# Reshaping a nanobody interface against a lysozyme

Our target is a lysozyme from Erwiniaceae.

Target sequence: MGYGYLIRNASEFEEYKNGISVTQADSLFRKVLVMYENAVKKFVKVNLTQSQFDALTILCYNIGIGNDSRGFGGSTVVKIINGESTGNLDSAWKAWNKSQGSVSSGLMKRRETELKIYYKADYTRL

Starting nanobody, numbered sequentially along the chain: QVQLQESGGGLVQPGGSLRLSCIASGRTLSTFAMGWFRQVPGKERTFVSGIEWREGNTYYVNSVKGRFTISRDRAKNTVYLQMNSLKPEDTAVYYCAAFLIIRSPFYWGQGTQVTVSS

The two are predicted to dock like this:
Amino acid sequence: MGYGYLIRNASEFEEYKNGISVTQADSLFRKVLVMYENAVKKFVKVNLTQSQFDALTILCYNIGIGNDSRGFGGSTVVKIINGESTGNLDSAWKAWNKSQGSVSSGLMKRRETELKIYYKADYTRL
Amino acid sequence: QVQLQESGGGLVQPGGSLRLSCIASGRTLSTFAMGWFRQVPGKERTFVSGIEWREGNTYYVNSVKGRFTISRDRAKNTVYLQMNSLKPEDTAVYYCAAFLIIRSPFYWGQGTQVTVSS
């Protein structure tokens, strides 16, 4: 579904013979975004507030959708939220902080920003 | 909160090339895609090309595919549009745009003029 959807979205932009308006471009890009939102709905089995959903969607985008064993879907973050693992959610979230094997201060700042949204609905750093 | 600054516009002959750049600053952490729109006086702004920031998938309107190439340098927060085989109908103001993943409209730059004329 997601893989074929991405290929189809690229083709869809090219089908507009008379140009693509701002509104049409917005709709096309939102179709691409939907796959990350759907991944959150698929893997997270508990009710979420809007800010929790938004934070998880951003995390999913940044670390990749994955599957039951990799990426967002296989993450300790998802397992803790679902009640399938114990541990500190903050630490599990912040563990997604490496680029090329080294801790990235940029990725750490991203994780911190996402957690402010998750816990406090604080979008001011976004 | 995202600020976009375009450069690289100018006057060029048909068949010529230009390279547009757009540097993003401010809070860019939720940028899903960046790209380019263009506008001719009296008409609405229309999409030219876009690129997904993380995955690098590219998108083109049919009239520019094969002639224009979009790319990005994530370290520099910059998106580029290489425009080859330019035609008079490519004459427009080109606007850089950022599409954010959550709860934002498009963010826009100030625009850069491209004029293709003999």
């Amino acid at each position: 579904m997601g893989y074929g959807y991405l290929i189809r979205n690229a083709s869809e932009f090219e089908e507009y013979k008379n140009g693509i308006s701002v509104t049409q471009a917005d709709s096309l890009f939102r179709k691409v975004l939907v796959m990350y939102e759907n991944a959150v709905k698929k893997f997270v089995k508990v009710n979420l507030t809007q800010s929790q959903f938004d934070a998880l969607t951003i995390l999913c985008y940044n670390i990749g959708i994955g599957n039951d064993s990799r990426g967002f879907g296989g993450s300790t973050v998802v397992k803790i939220i679902n009640g399938e693992s114990t541990g500190n959610l903050d630490s599990a979230w912040k563990a997604w902080n490496k680029s090329q094997g080294s801790v990235s201060s940029g990725l750490m700042k991203r994780r911190e920003t996402e957690l402010k949204i998750y816990y406090k609905a604080d979008y001011t750093r976004l | 909160q995202v600020q976009l600054q375009e450069s690289g516009g100018g006057l060029v002959q048909p068949g010529g090339s230009l390279r547009l750049s757009c540097i993003a600053s401010g809070r860019t952490l939720s940028t899903f895609a960046m790209g380019w729109f263009r506008q001719v006086p009296g008409k609405e702004r229309t999409f030219v090309s876009g690129i997904e920031w993380r995955e690098g998938n590219t998108y083109y309107v049919n009239s520019v595919k094969g002639r224009f190439t979009i790319s990005r340098d994530r370290a520099k927060n910059t998106v580029y549009l290489q425009m080859n085989s330019l035609k008079p109908e490519d004459t427009a103001v080109y606007y850089c745009a950022a599409f954010l993943i959550i709860r934002s409209p498009f963010y826009w730059g100030q625009g850069t003029q491209v004029t293709v004329s003999s």

Every structure and every effect on binding that we discuss is a computed prediction, and none has been measured.

## CDR2 and CDR3 against the target's helices

We begin with Glu52Arg/Thr58Asp in the binder's CDR2, which is predicted to be neutral. Glu52 only grazes the target's Leu6 and Val32, whereas the longer arginine reaches a hydrogen bond with its Tyr36. Position 58 brushes target Ala10 either way. The starting design remains our parent sequence, the one we mutate next.

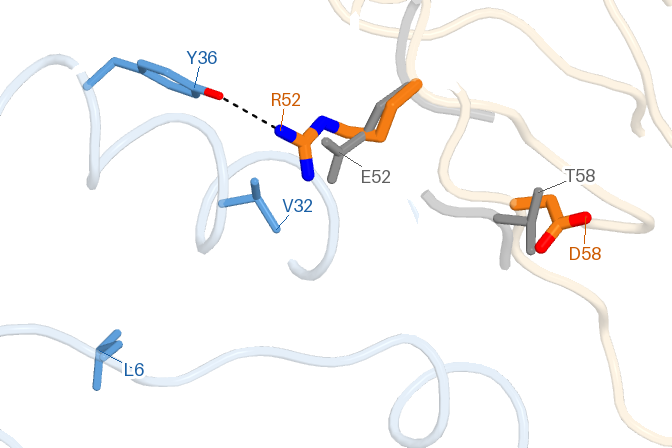
Glu52Arg/Thr58Asp, with old side chains in gray, new ones in orange, and target Leu6, Val32 and Tyr36 in blue. Only one of the repeated predictions is pictured each time, with dashes for its possible hydrogen bonds; the discussion ignores those that don't recur across predictions.

Gly50Asp/Ile101Arg is predicted to impair binding severely. The variant has no reliable docked position, so we can reason only from the parent sequence, where Gly50 in CDR2 lies near target Phe29 and Ile101 in CDR3 rests on the target's Leu33, Ile58 and Tyr61. Both mutations bring charge into hydrophobic surroundings, and either could be responsible.

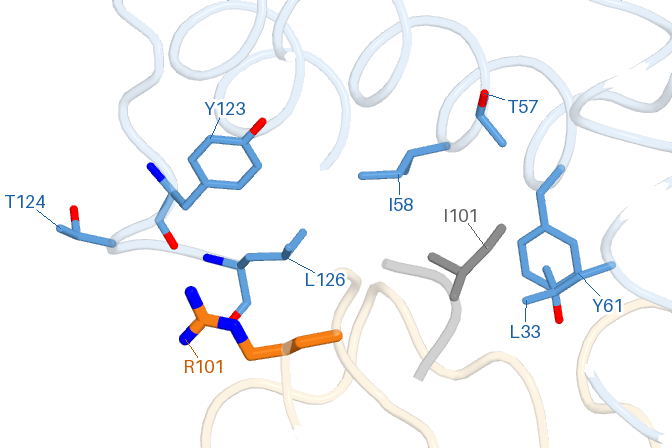
Ile101Arg laid onto the parent sequence's pose, among target residues including Leu33, Ile58 and Tyr61.

Thr58Ala/Phe106Trp leaves predicted binding about where it was. Ala58 gives up a faint contact with target Ala10. In CDR3, the larger ring at 106 keeps the target's Ala25 and Asp26 and trades its Val22 for its Phe29, apparently an even exchange. We keep neither mutation.

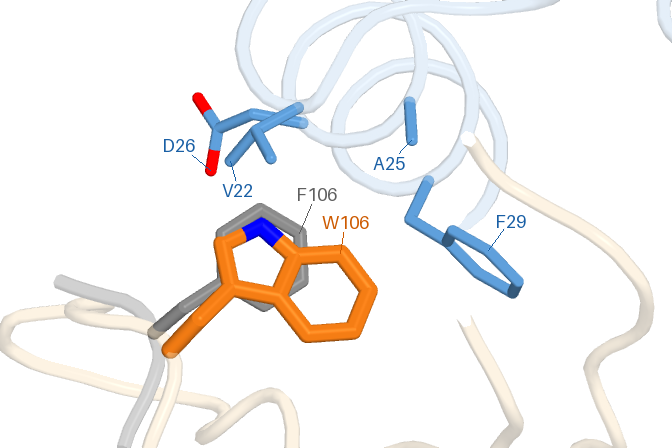
Phe106Trp beside target Val22, Ala25, Asp26 and Phe29.

## CDR1 and its neighbours, from target Tyr61 to the C-terminus

Phe32Ile/Arg54Asp is less likely to bind, by the model. The ring of Phe32 in CDR1 spans the target's Val32, Leu33, Tyr36 and Tyr61, while isoleucine holds only Tyr61. Arg54 in CDR2 hydrogen-bonds to the backbone of target Tyr61 and Asn62, while aspartate bonds only to Asn62. The whole nanobody shifts, plausibly because two neighbouring anchors weaken together.

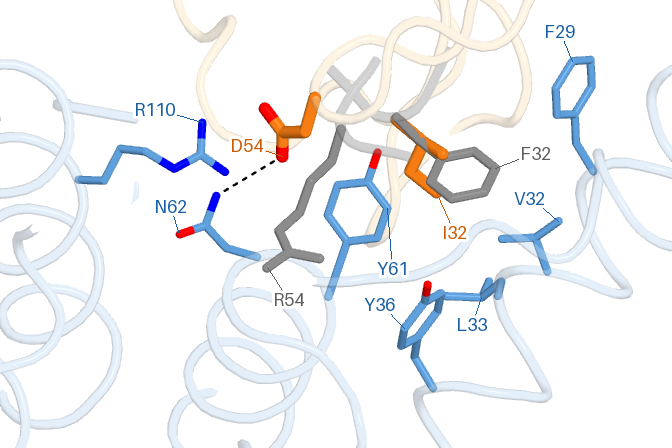
Phe32Ile/Arg54Asp with target residues including Val32, Leu33, Tyr36, Tyr61 and Asn62.

With Ser30Phe/Ile102Phe, the prediction is neutral. Position 30 in CDR1 extends from target Leu126 to Ile58, Thr113 and Glu114. Position 102 in CDR3 adds the target's Ile117 and Tyr123, plus a backbone hydrogen bond to its Arg30. Touching more surface does not guarantee a better design, and the parent sequence stays.

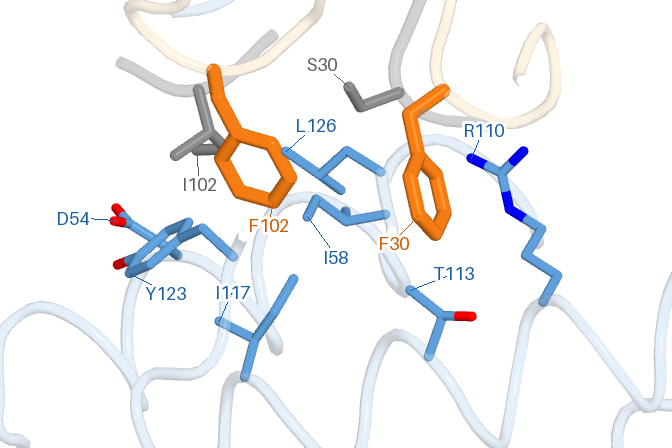
Ser30Phe/Ile102Phe near target Asp54, Ile58, Thr113, Ile117, Tyr123 and Leu126.

Asn57Lys/Phe99Tyr is about as likely to bind as the parent sequence, by the model. Lys57 in CDR2 merely skims the target's Leu6, Ile7 and Ala10. Tyr99 in CDR3 gains hydrogen bonds to target Asp26 but loses contact with target Arg30. Those bonds may do little more than replace bonds to water.

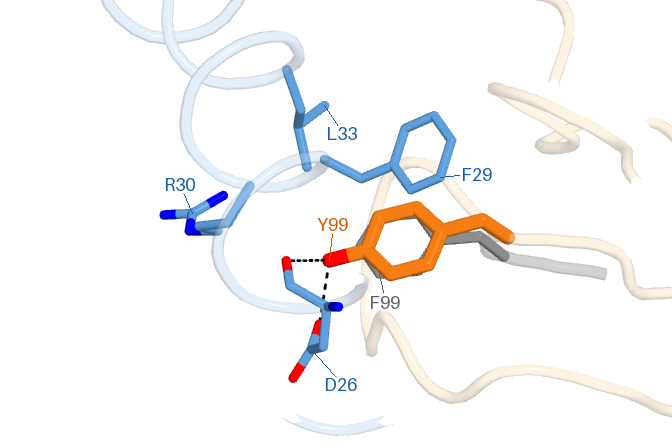
Phe99Tyr against target Asp26, Phe29, Arg30 and Leu33.

Thr31Ile/Thr58Ser is also predicted to be neutral. Either residue at CDR1 position 31 makes only glancing contact with target Tyr61, and Ser58 finds no lasting partner. Both side chains seem too peripheral to matter much.

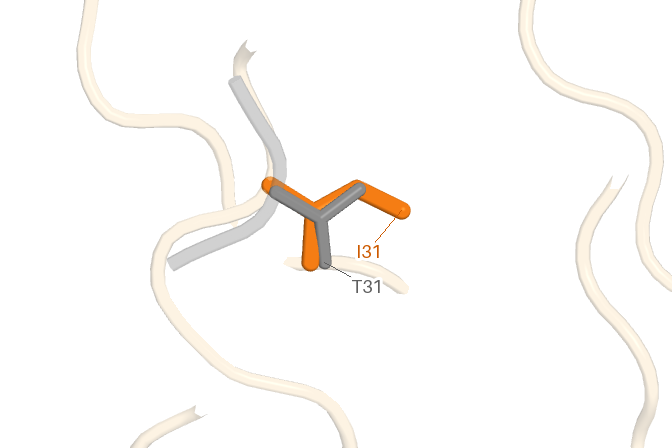
Thr31Ile, with no target residue close enough to be drawn.

For Ser30Met/Tyr59Met, we see no real change in predicted binding. Met30 adds target Ile58, while Met59 in CDR2 keeps the target's Ala10, Phe13 and Phe29 but releases its Asn9. Elsewhere, binder Arg27 and Phe32 lose hydrogen bonds, so gains and losses may cancel.

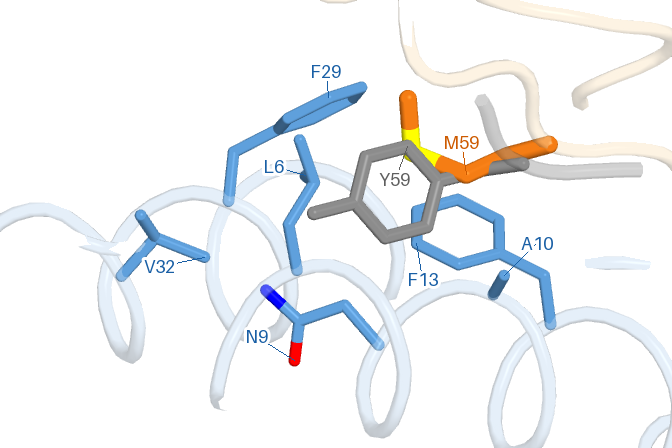
Tyr59Met among target residues including Asn9, Ala10, Phe13 and Phe29.

Phe32Leu/Pro105Arg is predicted to improve binding, and it becomes the parent sequence. Unlike isoleucine, leucine preserves the contacts with target Val32, Leu33, Tyr36 and Tyr61, perhaps because it branches farther from the backbone. In CDR3, Pro105 has no stable contact, and the arginine just reaches target Asp26, where opposite charges could help. The contacts alone do not explain the gain or say which mutation supplies it.

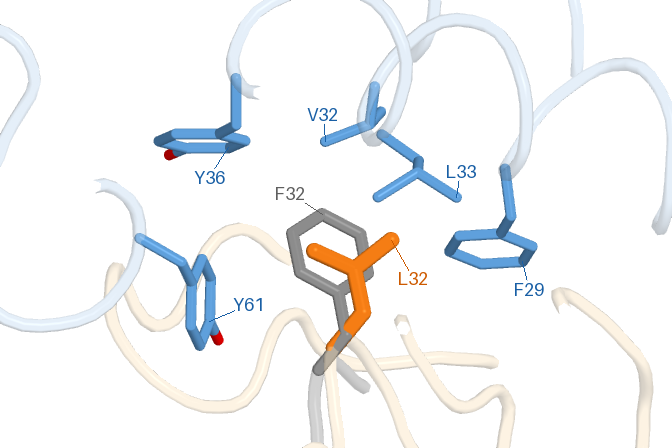
Phe32Leu beside target Phe29, Val32, Leu33, Tyr36 and Tyr61.

## CDR3 and the flanks of the interface

On this new background, Asn57Phe/Phe106Asn is predicted to be neutral. Phe57 finds target Leu6. Asn106 exchanges the ring's packing against the target's Ala25, Asp26 and Phe29 for a hydrogen bond to that aspartate. An aromatic residue at 106 appears dispensable, at least in this pairing.

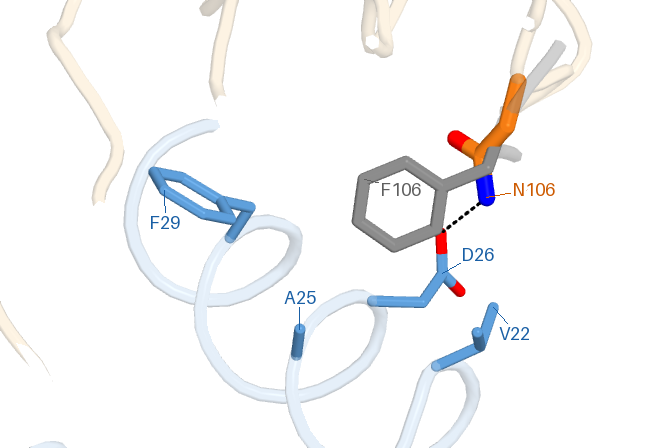
Phe106Asn with target Val22, Ala25, Asp26 and Phe29.

Thr28Trp/Ile102Tyr is predicted to be deleterious. Trp28 in CDR1 picks up the target's Arg110 and Arg125, but Tyr102 keeps only its Tyr123, leaving its Asp54, Ile58 and Leu126. Binder Leu29 loses Leu126 too. Since phenylalanine is tolerated at 102 in an earlier variant, ring size alone is an unlikely cause; the added hydroxyl or the bulky Trp28 may be at fault.

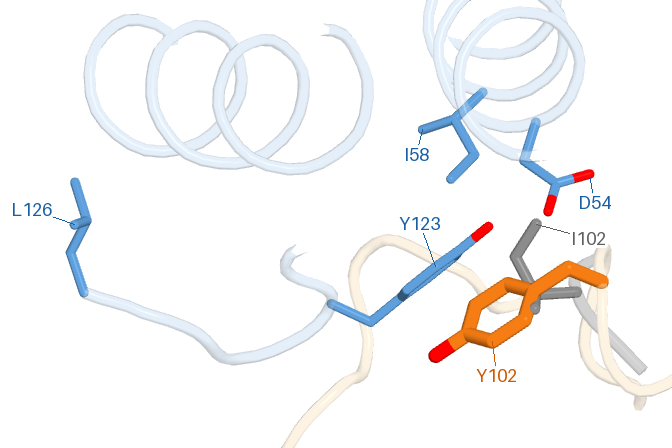
Ile102Tyr near target Asp54, Ile58, Tyr123 and Leu126.

Tyr59Ile/Ser104Ala is more likely to bind, by the model, so we carry both mutations forward. The smaller Ile59 stays on the target's Ala10 and Phe13 without reaching its Phe29, and Ala104 in CDR3 retains the backbone hydrogen bond to target Arg30. Meanwhile, binder Glu52 gains packing and a hydrogen bond with target Tyr61, as binder Thr31 loses its bond there. The benefit may be indirect, through a resettling of the loops.

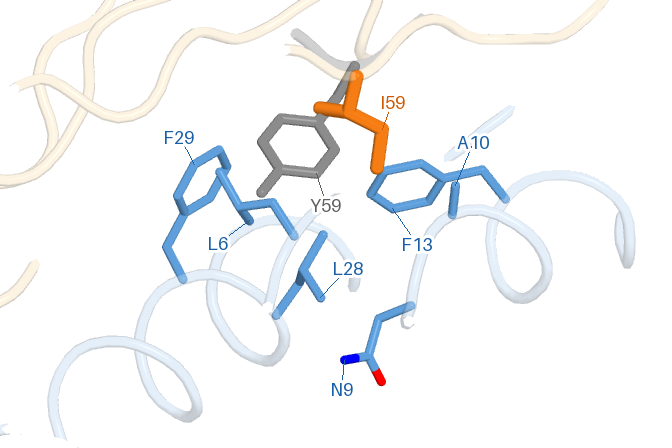
Tyr59Ile among target residues including Ala10, Phe13 and Phe29.

Asn57Asp/Phe106Leu makes little difference to predicted binding. Asp57 settles against target Tyr3 and hydrogen-bonds to the backbone of target Gly4. Leu106 keeps the target's Asp26 but loses its Ala25 and Phe29. One change may offset the other, and the parent sequence stands.

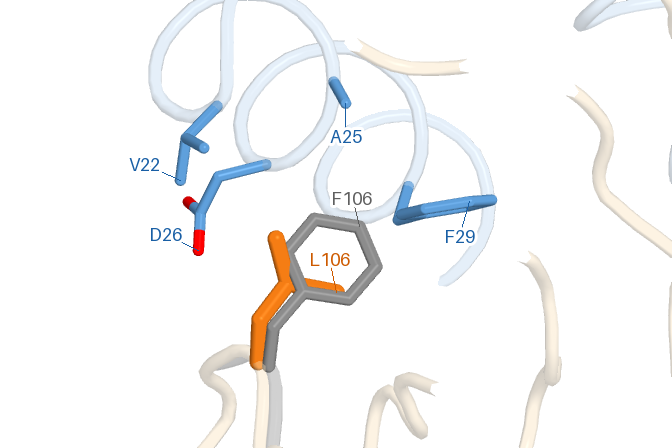
Phe106Leu facing target Val22, Ala25, Asp26 and Phe29.

## Around target Tyr61 and the two chain ends

Arg54Lys/Ala104Asp is predicted to impair binding. Lysine preserves the charge at 54 but loses the side-chain hydrogen bond to the backbone of target Tyr61, and binder Glu52 lets go of that tyrosine as well. Asp104 forms a salt bridge with target Arg30, which does not rescue the variant. Arginine's broad, hydrogen-donating head may matter here, although stripping water from Asp104 could also be costly.

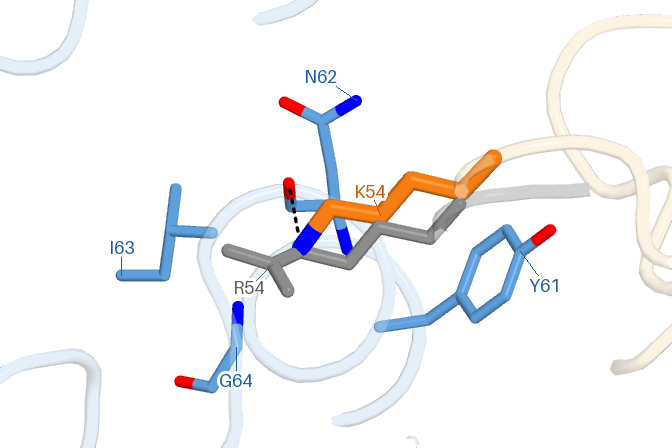
Arg54Lys beside target Tyr61, Asn62, Ile63 and Gly64.

Leu29Gln/Ile102Leu is less likely to bind, by the model. Leu102 touches the same target residues as isoleucine. Gln29 in CDR1 holds on to the target's Arg110 and Thr113 but loses both packing and a backbone hydrogen bond with its terminal Leu126. Binder Glu52 again leaves target Tyr61. This suggests that position 29 prefers a hydrophobic side chain, though we cannot separate the two mutations.

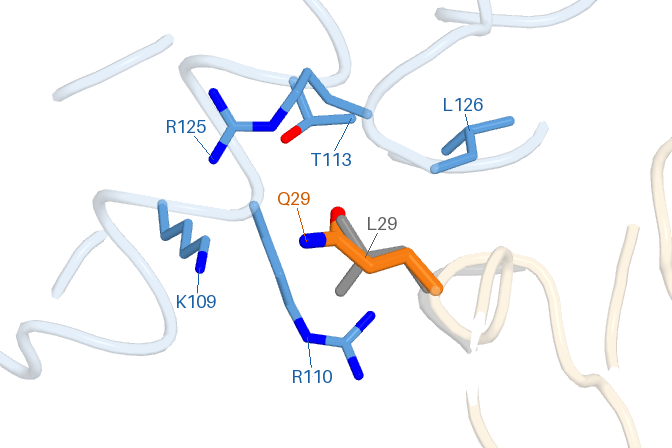
Leu29Gln with target Lys109, Arg110, Thr113, Arg125 and Leu126.

Trp53Phe/Ile101Arg is predicted to be strongly deleterious. Position 53 in CDR2 hardly meets target Tyr61 with either ring. Arg101 reaches a salt bridge with target Asp54 but abandons Tyr61, and binder Leu32 loses target Val32. Both variants carrying Arg101 fare very poorly, so we infer that burying a charge here costs more than a salt bridge repays.

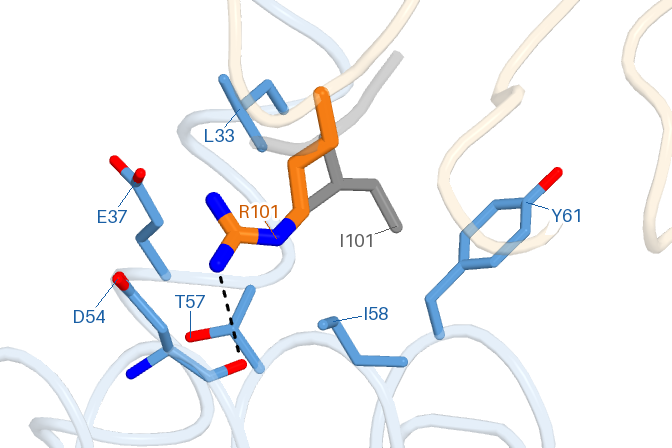
Ile101Arg among target Leu33, Glu37, Asp54, Thr57, Ile58 and Tyr61.

Arg27Phe/Phe106Val is far less likely to bind, by the model. In CDR1, Phe27 keeps the target's Leu126 but loses its Thr124. The short Val106 leaves target Ala25 and Phe29 and scarcely reaches Asp26, while binder Phe47 also loses Ala25. Because asparagine and leucine are tolerated at 106, losing the ring is probably not the whole story. Valine's shape, the removal of Arg27, or both may be responsible.

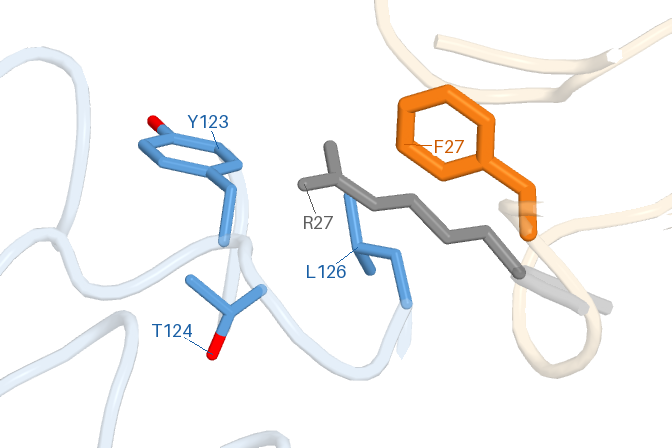
Arg27Phe near target Tyr123, Thr124 and Leu126.

Ser30Ile/Asn57Lys is predicted to be beneficial, and we adopt it. Ile30 touches target Ile58 as well as Leu126, and Lys57 turns a faint contact with target Tyr3 into real packing, although binder Ile102 releases the target's Tyr123 and Leu126. Recall that Lys57, Phe30 and Met30 each appear in neutral variants, so the gain may depend on isoleucine's shape, the pairing, or the changed parent sequence.

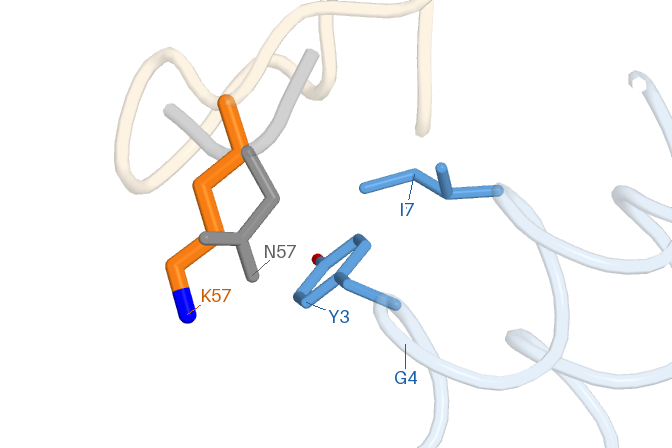
Asn57Lys beside target Tyr3, Gly4 and Ile7.

## The whole interface

That variant is our best design overall. It carries Ser30Ile/Phe32Leu/Asn57Lys/Tyr59Ile/Ser104Ala/Pro105Arg and, by the model, is far more likely to bind than the starting nanobody, with a confidently predicted interface.

Final sequence: QVQLQESGGGLVQPGGSLRLSCIASGRTLITLAMGWFRQVPGKERTFVSGIEWREGKTIYVNSVKGRFTISRDRAKNTVYLQMNSLKPEDTAVYYCAAFLIIRARFYWGQGTQVTVSS

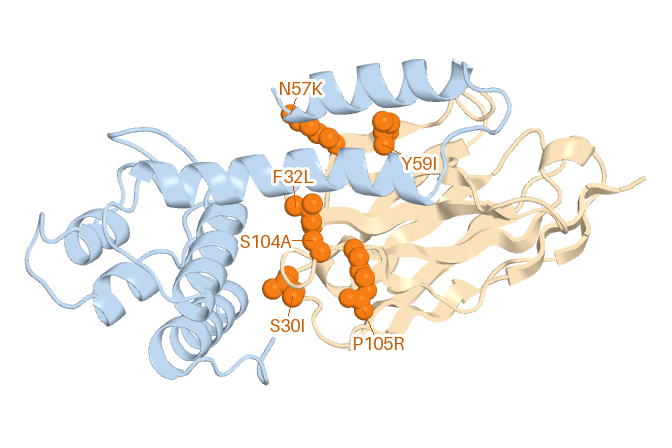
The final complex, with the target in pale blue, the binder in pale orange, and side chains that differ from the start as orange spheres.

So what does this target want from a binder? The predictions favor medium-sized aliphatic side chains on its hydrophobic surface. Binder Leu32 and Ile101 meet target Tyr61, binder Ile30 and Ile102 cover target Ile58, binder Leu29 lies against target Arg110, Thr113 and Leu126, and binder Ile59 sits on target Ala10 and, in the final model, Phe29. Aromatic residues supply another patch: the binder's Phe99 and Phe106, with its framework Phe37, Phe47 and Trp108, cover the target from Ile20 to Arg30. Position 106 accepts several substitutes, and the framework contacts remain untested.

For polar contacts, the predictions favor keeping binder Arg54 and Glu52 hydrogen-bonded around target Tyr61. Alanine suffices at binder position 104, where the backbone makes the bond, and peripheral positions 31, 57 and 58 tolerate variety.

Above all, the predictions argue against arginine at binder position 101. More tentatively, because the mutations come in pairs, they discourage replacing Arg54, making position 29 polar, putting isoleucine at 32, or combining Phe27 with Val106. They favor preserving the existing hydrophobic fit and backbone hydrogen bonds over trading them for a new salt bridge.